Interviewer: The target is coenzyme PQQ synthesis protein D (PqqD) from Actinomycetes: MILALADGVSFRQTNTGLVMLFNRVSGIMYELNETAAEIAKIVADGATRLDELVDRMCVAFDGDSALIGEDTRRFVSDFIKLGIVTAREGED

The starting antibody Fv is: VH: QVQLVQSGAEVKKPGSSVKVSCEASGVSISSGAISWVRQAPGQGLEWMGGIILVFDTPNYAQKFQGRVTITADGLTSTVYMELSRLRSEDTAVYFCARPGTGGIVGVFVFAIWGQGTMVTVSA VL: DIQMTQSPSSLSASVGDRVTITCRASQSISNALNWYQQKPGKAPSLLIFSTSRLQSGVPSRFSGSGSGTDFTLTISSLQPEDFATYYCQQIYSLTVTFGQGTKVEIK

Structure prediction before any mutation:
């Protein structure tokens, strides 16, 4: 599974490290917490495999790698449902 | 958990102004948005405006443009709504509301509400 | 401004009934629609966001559907505690408008 930001999504980081996302298709502005923000930053840098994303999240955050991985997959699922992230198979 | 606590009820004369406070506890107000929604007796919900805290930029409903001012004080975690040139039609309960503290939240999805502040405008 | 029109303005139903409330936007709002429940003397509470996503703690008998301009809140089996007024809310493009409300009365 290869993840990328959907077309029409923009974001910026504040001075405090918070991330705001605007989805022009849905018209909704979102605020992201620290975990969701890191996922969005990684995916925004370029198309990212889900397993690579999970590995990078386990490096970025302290804690149980299994729990971090589960949370990462849950956030990715939410991002896809909200139309913020797209997922592809078989293109790499 | 996260709570929004509003200032107490007010009785005002026509032509005056009212300033209602909304203090956040259990979370910093450095992020998200705080909106003001009013409800006249027996009537529906009416969005007055809100402030997107990271931008420190208020947005106002067209109906209230020029009469409402929304400000935030990050040091006290308090948002204020001031409504000027009050009329009897401004008699209502005034709520503040904000998004939840989840990981991906729409800034105008009102998961958390204050208790409401009754403002009565009468001669 | 984007106008939100709810139907019906009020309804009476029995416990166990399927209840449907509709909300129509004056222009497309994509899926930027939320639903709230308000009981007398209380602040509103969020039921559904992004058209169909249930807020945490909301019973599964509540569901939302639609897109664009036409949206529906459904209560699959009405319960006595569902006596309330329901509001839709659009949040498209940093604007906010509520529907006028639908009062649900339990027979």
């Amino acid at each position: 599974m290869i993840l990328a930001l959907a077309d029409g999504v923009s974001f910026r980081q504040t001075n405090t490290g918070l991330v705001m996302l605007f989805n022009r298709v849905s018209g909704i502005m979102y605020e992201l917490n620290e975990t969701a923000a890191e996922i969005a930053k990684i995916v925004a840098d370029g198309a990212t495999r889900l397993d690579e994303l999970v590995d990078r999240m386990c490096v970025a955050f302290d804690g149980d790698s299994a729990l971090i991985g589960e949370d990462t997959r849950r956030f990715v699922s939410d991002f896809i449902k909200l139309g913020i992230v797209t997922a592809r198979e078989g293109e790499d | 958990q996260v709570q929004l606590v509003q200032s107490g009820a007010e009785v005002k004369k026509p032509g005056s102004s009212v300033k209602v406070s909304c203090e956040a506890s259990g979370v910093s107000i450095s992020s998200g948005a705080i909106s003001w929604v009013r409800q006249a007796p027996g009537q529906g919900l009416e969005w007055m405006g809100g402030i997107i805290l990271v931008f420190d930029t208020p947005n106002y409903a067209q109906k209230f443009q020029g009469r409402v001012t929304i400000t935030a004080d990050g040091l006290t975690s308090t948002v204020y709504m001031e409504l000027s040139r009050l009329r009897s039609e401004d008699t209502a309960v005034y709520f503040c509301a904000r998004p939840g503290t989840g990981g991906i939240v729409g800034v105008f999805v009102f998961a958390i509400w204050g208790q409401g502040t009754m403002v009565t405008v009468s001669a | 401004d984007i106008q939100m029109t709810q139907s019906p303005s009020s309804l009476s139903a029995s416990v166990g009934d399927r209840v449907t409330i509709t909300c129509r936007a004056s222009q497309s709002i994509s899926n930027a629609l939320n639903w709230y429940q308000q009981k007398p003397g209380k602040a509103p509470s969020l039921l559904i966001f992004s058209t169909s996503r249930l807020q945490s703690g909301v019973p599964s008998r509540f569901s939302g559907s639609g897109s664009g301009t036409d949206f529906t809140l459904t209560i699959s089996s009405l319960q006595p505690e569902d006596f309330a007024t329901y509001y839709c809310q659009q949040i498209y493009s940093l604007t906010v408008t509520f529907g006028q409300g639908t009062k649900v009365e339990i027979k």

Where do they meet?

Designer: Heavy Gly103, Val105 and Val107 in CDR-H3 pair backbone to backbone with target Asn33, Glu31 and Met29, along a strand's edge. Heavy Ile104 nestles among target Tyr30, Leu32, Phe75, Phe79 and Leu82, while the light chain covers target Val25 through Ile28. Numbering is sequential along each chain. All structures and outcomes here are computed predictions about the interface, not measurements.

Interviewer: In the first trial, is binding better with tyrosine in place of both heavy Ile52 and Val107, or not?

Designer: It's predicted to be worse, so the start remains the incumbent. Heavy Tyr107 keeps the backbone pairing and adds a hydrogen bond to target Glu31, but heavy Tyr52 loses isoleucine's faint contact with target Met20 and Met29. The rings may be too bulky.

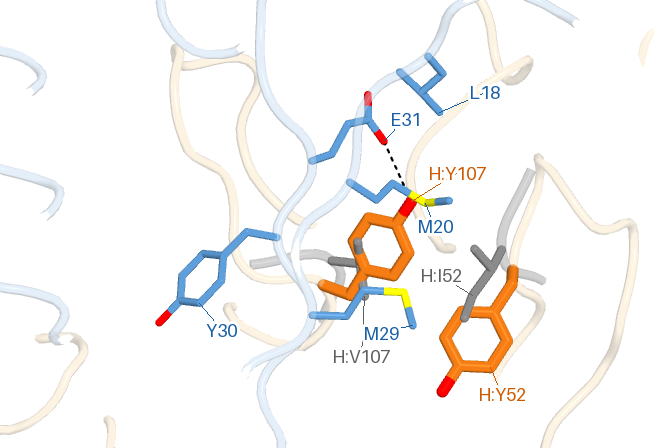
Tyrosines (orange) in place of heavy Ile52 and Val107 (gray), with target Met20, Met29 and Glu31 (blue). Throughout, dashed lines are the polar contacts of just the one model drawn; only those that persist from model to model count as bonds in the text.

Interviewer: Should I expect a boost from valine in place of heavy Gly32 and asparagine in place of heavy Gly106?

Designer: No, expect little change; the incumbent stays. Asparagine settles against target Ile28 and Tyr30, but heavy positions 31 and 32 lose their hydrogen bonds to target Glu31, perhaps cancelling the gain.

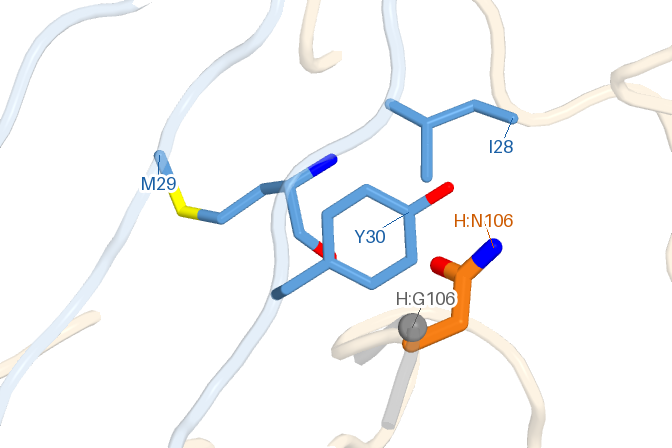
Asparagine in place of heavy Gly106, with target Ile28 and Tyr30.

Interviewer: Is it bad news to put glutamate and valine in place of heavy Ser31 and Phe55, plus leucine and isoleucine in place of light Ala32 and Tyr92?

Designer: Yes, predicted binding suffers. Glutamate forfeits serine's hydrogen bond to target Glu31, a like charge. Valine lacks phenylalanine's reach to target Arg12 and Met20, and isoleucine only grazes target Ser26. Leucine still meets target Ile28.

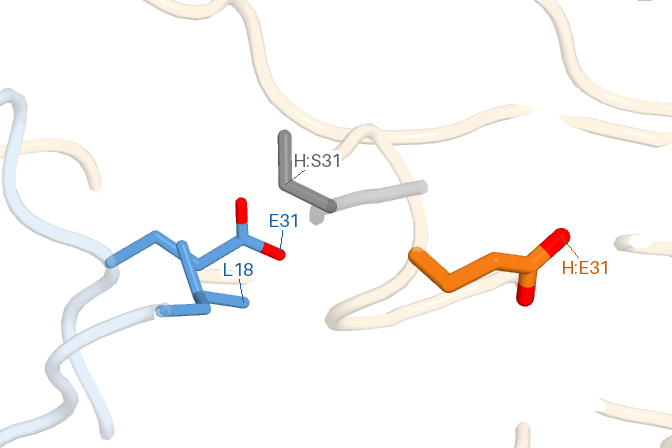
Glutamate in place of heavy Ser31, with target Leu18 and Glu31.

Interviewer: Is binding better with leucine in place of heavy Gly103 and valine in place of light Ile91?

Designer: No, it's predicted to be far worse. Leucine keeps the backbone bond and adds packing against target Asn33 and Phe75, while the shorter valine nearly loses target Ile28. Those contacts hardly explain so large a drop.

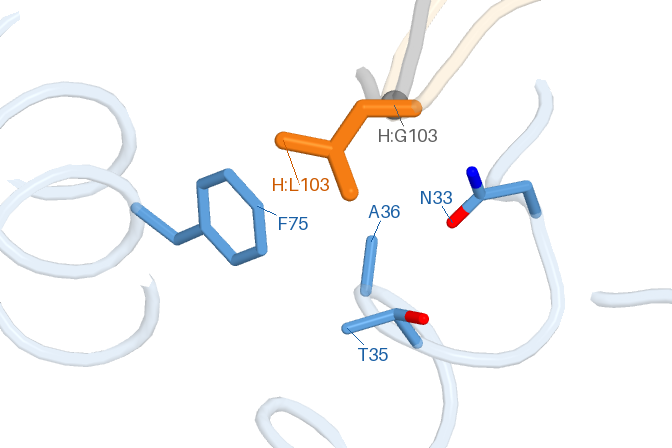
Leucine in place of heavy Gly103, with target Asn33 and Phe75.

Interviewer: Should I expect a boost from lysine in place of heavy Gly103 and threonine in place of both light Tyr92 and Leu94?

Designer: No, expect a steep decline, with no reliable bound arrangement. The light residues had covered target Ser26, Gly27 and Met29, which threonines may be too small to do. The heavy loop may also need glycine's flexibility.

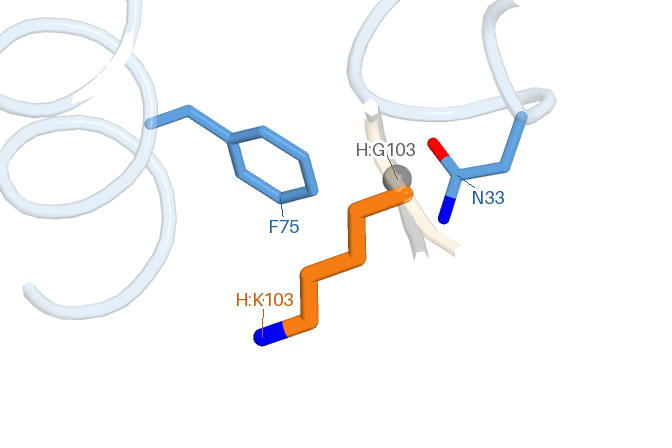
Lysine in place of heavy Gly103, with target Asn33 and Phe75.

Interviewer: Real talk, are valine in place of heavy Ile104 and isoleucine in place of heavy Val105 bad news?

Designer: Yes, modelled binding suffers badly, and the antibody's placement becomes uncertain. Valine may underfill the hydrophobic pocket around target Phe79, or isoleucine may crowd the pairing at target Glu31.

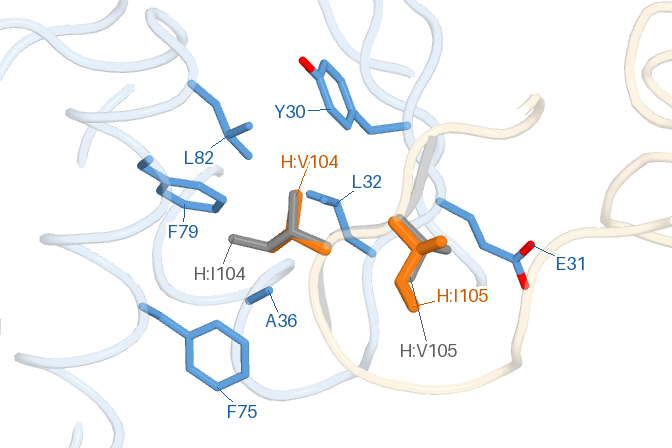
Valine and isoleucine in place of heavy Ile104 and Val105, with target Glu31 and Phe79.

Interviewer: Is binding better with leucine in place of both heavy Ile52 and Ile104, serine in place of heavy Gly103, and isoleucine in place of light Asn31?

Designer: No, it's computed to be worse. Heavy Leu104 holds the pocket's helical side but loses target Tyr30 and Leu32, and the backbone bonds to target Glu31 and Asn33 vanish. That probably outweighs light Ile31's firmer contact with target Ser26. Heavy Leu52 stays marginal.

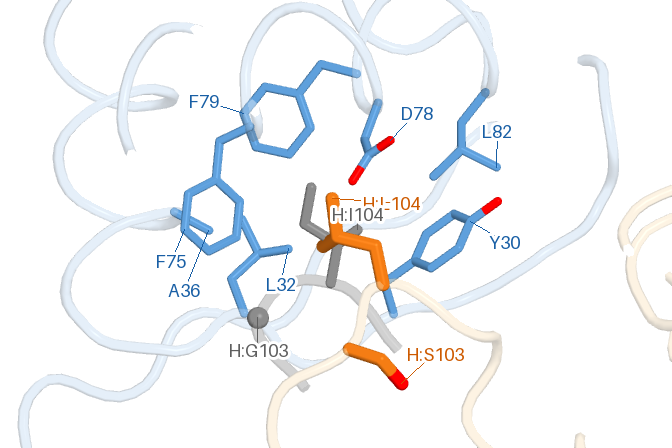
Serine and leucine in place of heavy Gly103 and Ile104, with target Tyr30, Leu32 and Phe79.

Interviewer: Should I expect a boost from threonine in place of heavy Gly32 and methionine in place of light Arg53?

Designer: Yes, a boost is predicted, making this the incumbent. Threonine maintains hydrogen bonding to target Glu31. Methionine trades a salt bridge with target Asp78 for packing against target Lys81 and Leu82, whose hydrocarbon portions plausibly suit it. Neither mutation is isolated.

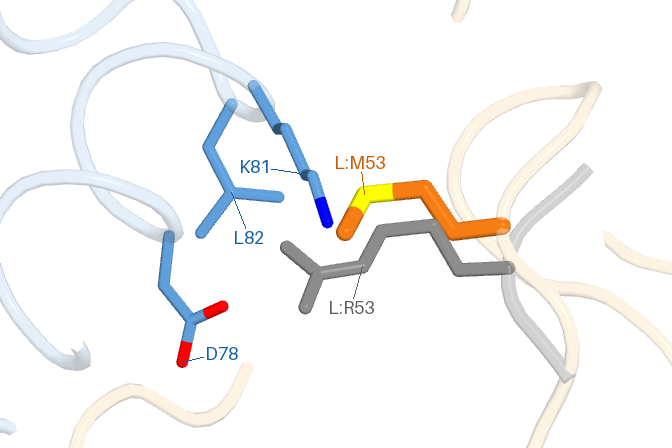
Methionine in place of light Arg53, with target Asp78, Lys81 and Leu82.

Interviewer: Are aspartate in place of heavy Ala111 and lysine in place of light Ser93 bad news?

Designer: No, the prediction is neutral, and neither is kept. Heavy position 111 makes no lasting contact either way, and lysine preserves serine's bond to target Gly27, which uses only backbone atoms.

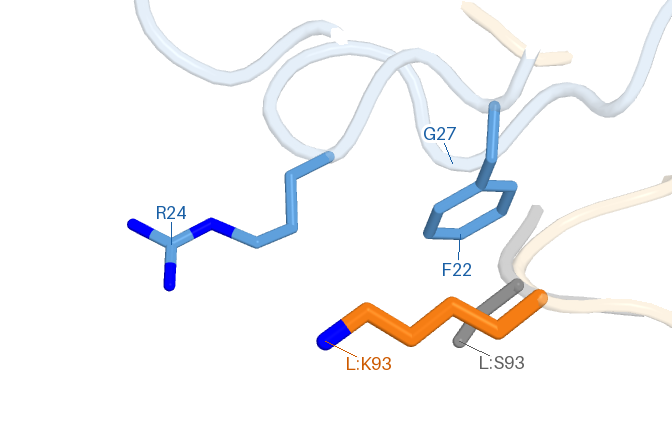
Lysine in place of light Ser93, with target Phe22, Arg24 and Gly27.

Interviewer: Is binding better with isoleucine, phenylalanine and alanine in place of heavy Phe55, Ile104 and Gly106, respectively?

Designer: No, it's predicted to be much worse. Phenylalanine keeps most pocket contacts, exchanging target Ala36 for Ile84; alanine leans on target Tyr30, and isoleucine brushes target Thr14. The contacts don't explain the decline, though a rigid ring might strain the pocket.

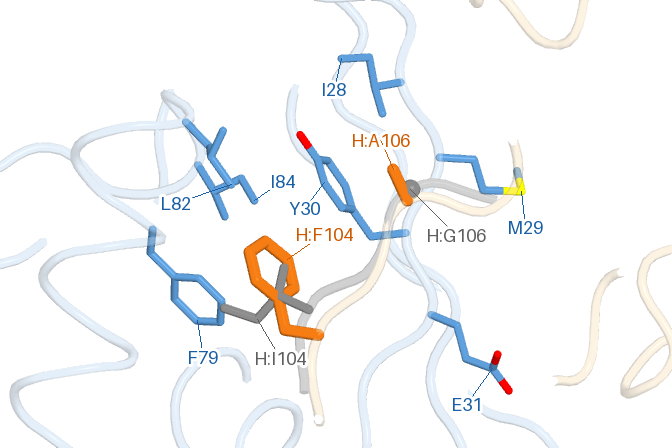
Phenylalanine and alanine in place of heavy Ile104 and Gly106, with target Tyr30, Phe79 and Ile84.

Interviewer: Should I expect a boost from tyrosine and leucine in place of heavy Thr32 and Val105, plus tryptophan and leucine in place of light Met53 and Tyr92?

Designer: No, expect a large decline, without a trustworthy structure. Both heavy positions had engaged target Glu31, so enlarging them together may crowd it, but the light mutations could also be responsible.

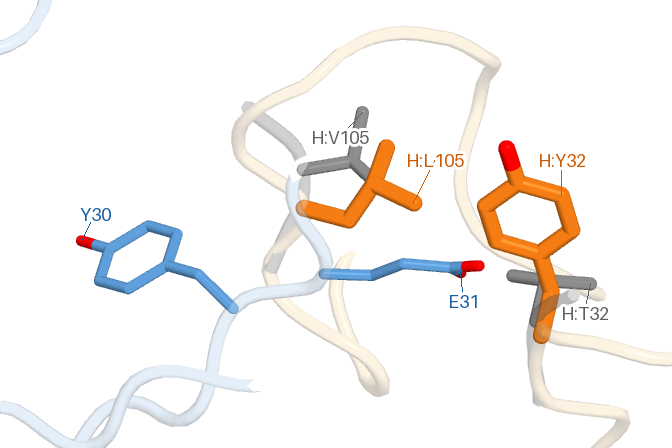
Tyrosine and leucine in place of heavy Thr32 and Val105, overlaid on the earlier pose, with target Tyr30 and Glu31.

Interviewer: Is it bad news to put asparagine in place of heavy Thr32, threonine in place of both heavy Val54 and Ile104, and leucine in place of light Ile29?

Designer: Yes, predicted binding suffers severely, leaving the new contacts unclear. Heavy Val54 had rested against target Thr14 and Met20, and heavy Ile104 in the pocket. Threonine's hydroxyl may be poorly suited to such largely nonpolar surroundings.

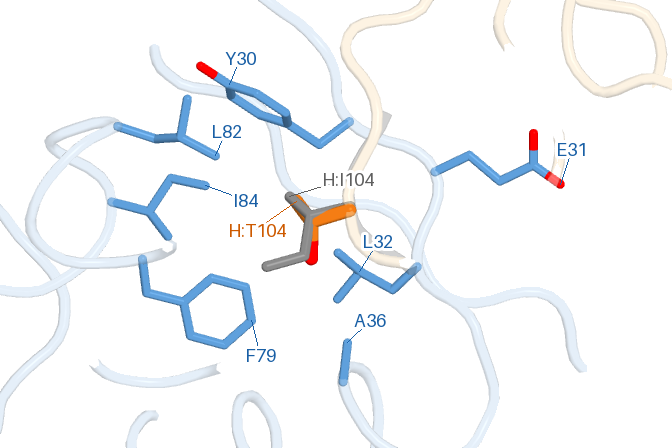
Threonine in place of heavy Ile104, with target Leu32, Phe79 and Leu82.

Interviewer: Is binding better with isoleucine and leucine in place of heavy Gly106 and Val107, plus lysine in place of light Ser93?

Designer: Better, yes, in the prediction; this becomes the incumbent. Isoleucine presses against target Tyr30, which glycine only skimmed, and leucine retains both pairing and packing with target Met29. Light position 93's backbone bond shifts from target Gly27 to Ser26. Since that lysine also features in a neutral trial, the added hydrophobic bulk seems the likelier cause.

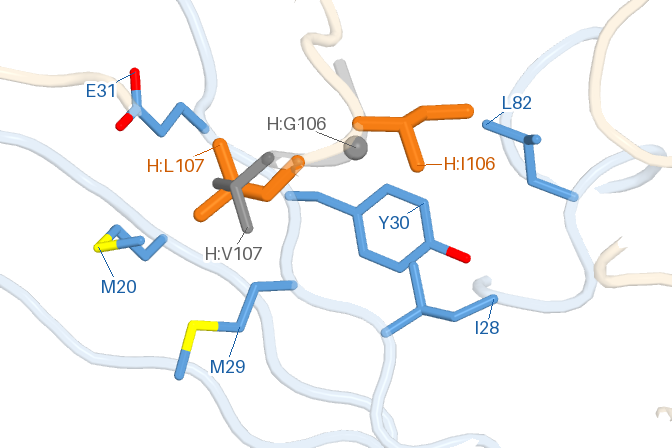
Isoleucine and leucine in place of heavy Gly106 and Val107, with target Met29 and Tyr30.

Interviewer: Should I expect a boost from glycine in place of both heavy Ser31 and Ile104, methionine in place of heavy Ile106, and aspartate in place of light Tyr92?

Designer: No, expect a sharp decline, and no dependable complex. Glycine has no side chain to fill the pocket heavy Ile104 occupied, a plausible cause, though packing against target Tyr30 and Ser26 may suffer too.

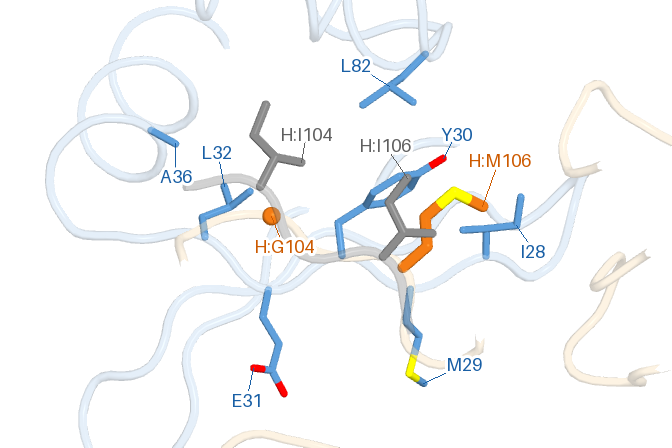
Glycine and methionine in place of heavy Ile104 and Ile106, overlaid on the earlier pose, with target Tyr30, Leu32 and Leu82.

Interviewer: Real talk, are leucine in place of heavy Ile29 and glycine in place of heavy Phe108 bad news?

Designer: No, predicted binding is about the same, so the incumbent stands. Neither position steadily touches the target before or after, which probably explains the tolerance.

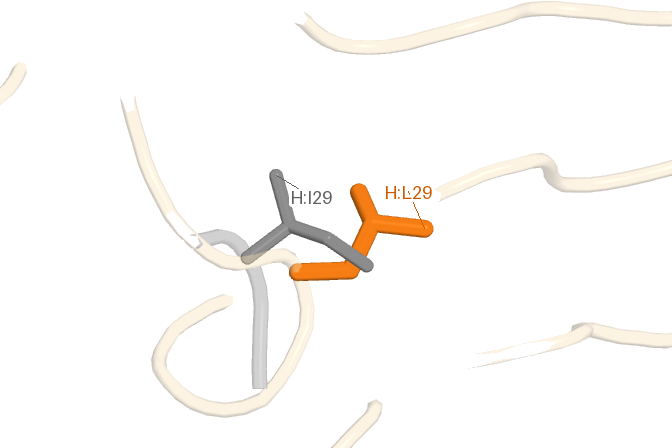
Leucine in place of heavy Ile29, with no target residue close enough to draw.

Interviewer: Is binding better with leucine in place of heavy Ile29, and glycine in place of heavy Thr32, heavy Pro99 and light Ser30?

Designer: Better, yes, as modelled, and all four enter the incumbent. Heavy Gly32 keeps the backbone hydrogen bond to target Glu31; the other positions have no stable contact before or after. Elsewhere, heavy Ile52 takes over from heavy Phe55 against target Met29, and light Ile91 regains target Ile28. The glycines may let the loops settle differently.

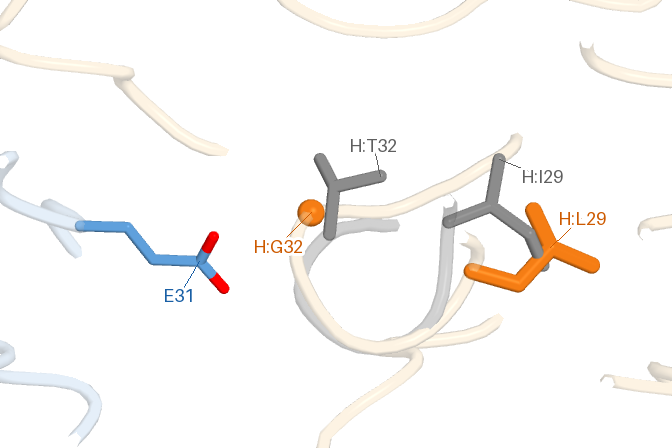
Leucine and glycine in place of heavy Ile29 and Thr32, with target Glu31.

Interviewer: Should I expect a boost from asparagine and valine in place of heavy Ser31 and Leu107, plus lysine and asparagine in place of light Ala32 and Met53?

Designer: No, expect a decline. Light Asn53 gives up methionine's packing against target Lys81 and Leu82, and heavy Asn31 loses target Leu18. Valine keeps the backbone pairing and lysine meets target Ile28, apparently without making up for those nonpolar contacts.

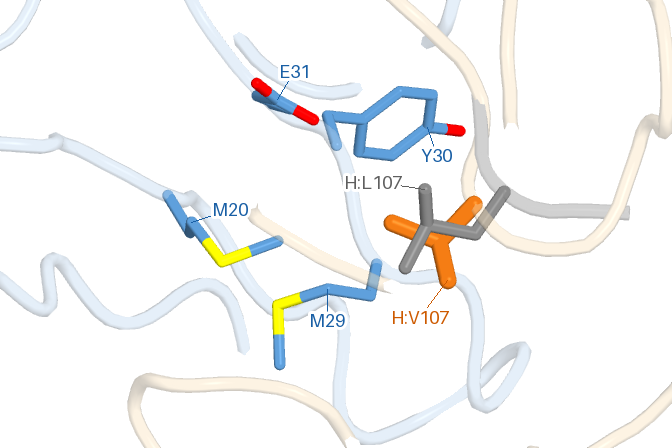
Valine in place of heavy Leu107, with target Met29, Tyr30 and Glu31.

Interviewer: Which design comes out best?

Designer: The incumbent carrying heavy Leu29, Gly99, Ile106 and Leu107, and light Gly30, Met53 and Lys93, with heavy Gly32 restored. It is predicted to bind far better than the start: VH: QVQLVQSGAEVKKPGSSVKVSCEASGVSLSSGAISWVRQAPGQGLEWMGGIILVFDTPNYAQKFQGRVTITADGLTSTVYMELSRLRSEDTAVYFCARGGTGGIVILFVFAIWGQGTMVTVSA VL: DIQMTQSPSSLSASVGDRVTITCRASQSIGNALNWYQQKPGKAPSLLIFSTSMLQSGVPSRFSGSGSGTDFTLTISSLQPEDFATYYCQQIYKLTVTFGQGTKVEIK

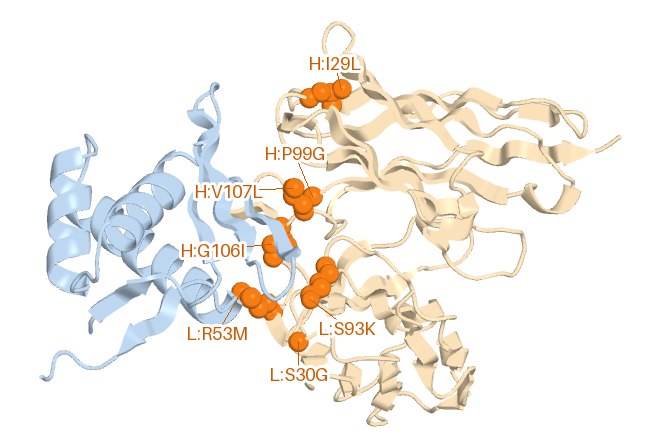
The final complex, target pale blue and binder pale orange, with side chains that differ from the start as orange spheres.

Interviewer: So what does this target want?

Designer: The predictions favor backbone pairing from heavy positions 103, 105 and 107, with heavy Ile104 filling the hydrophobic pocket. They favor nonpolar side chains nearby: heavy Ile106 on target Tyr30, heavy Leu107 on target Met29, and light Met53 on target Lys81 and Leu82. Heavy Ile52, Val54 and Phe55, with light Ile91 and Tyr92, supply the flanking packing, while a small residue at heavy 32 hydrogen-bonds to target Glu31.

Avoid shrinking, reshaping or adding polarity to heavy Ile104, enlarging heavy Gly103 or Val105, or removing light Tyr92's ring. Every trial doing so is predicted to bind worse, although each combines mutations, so individual blame remains an inference.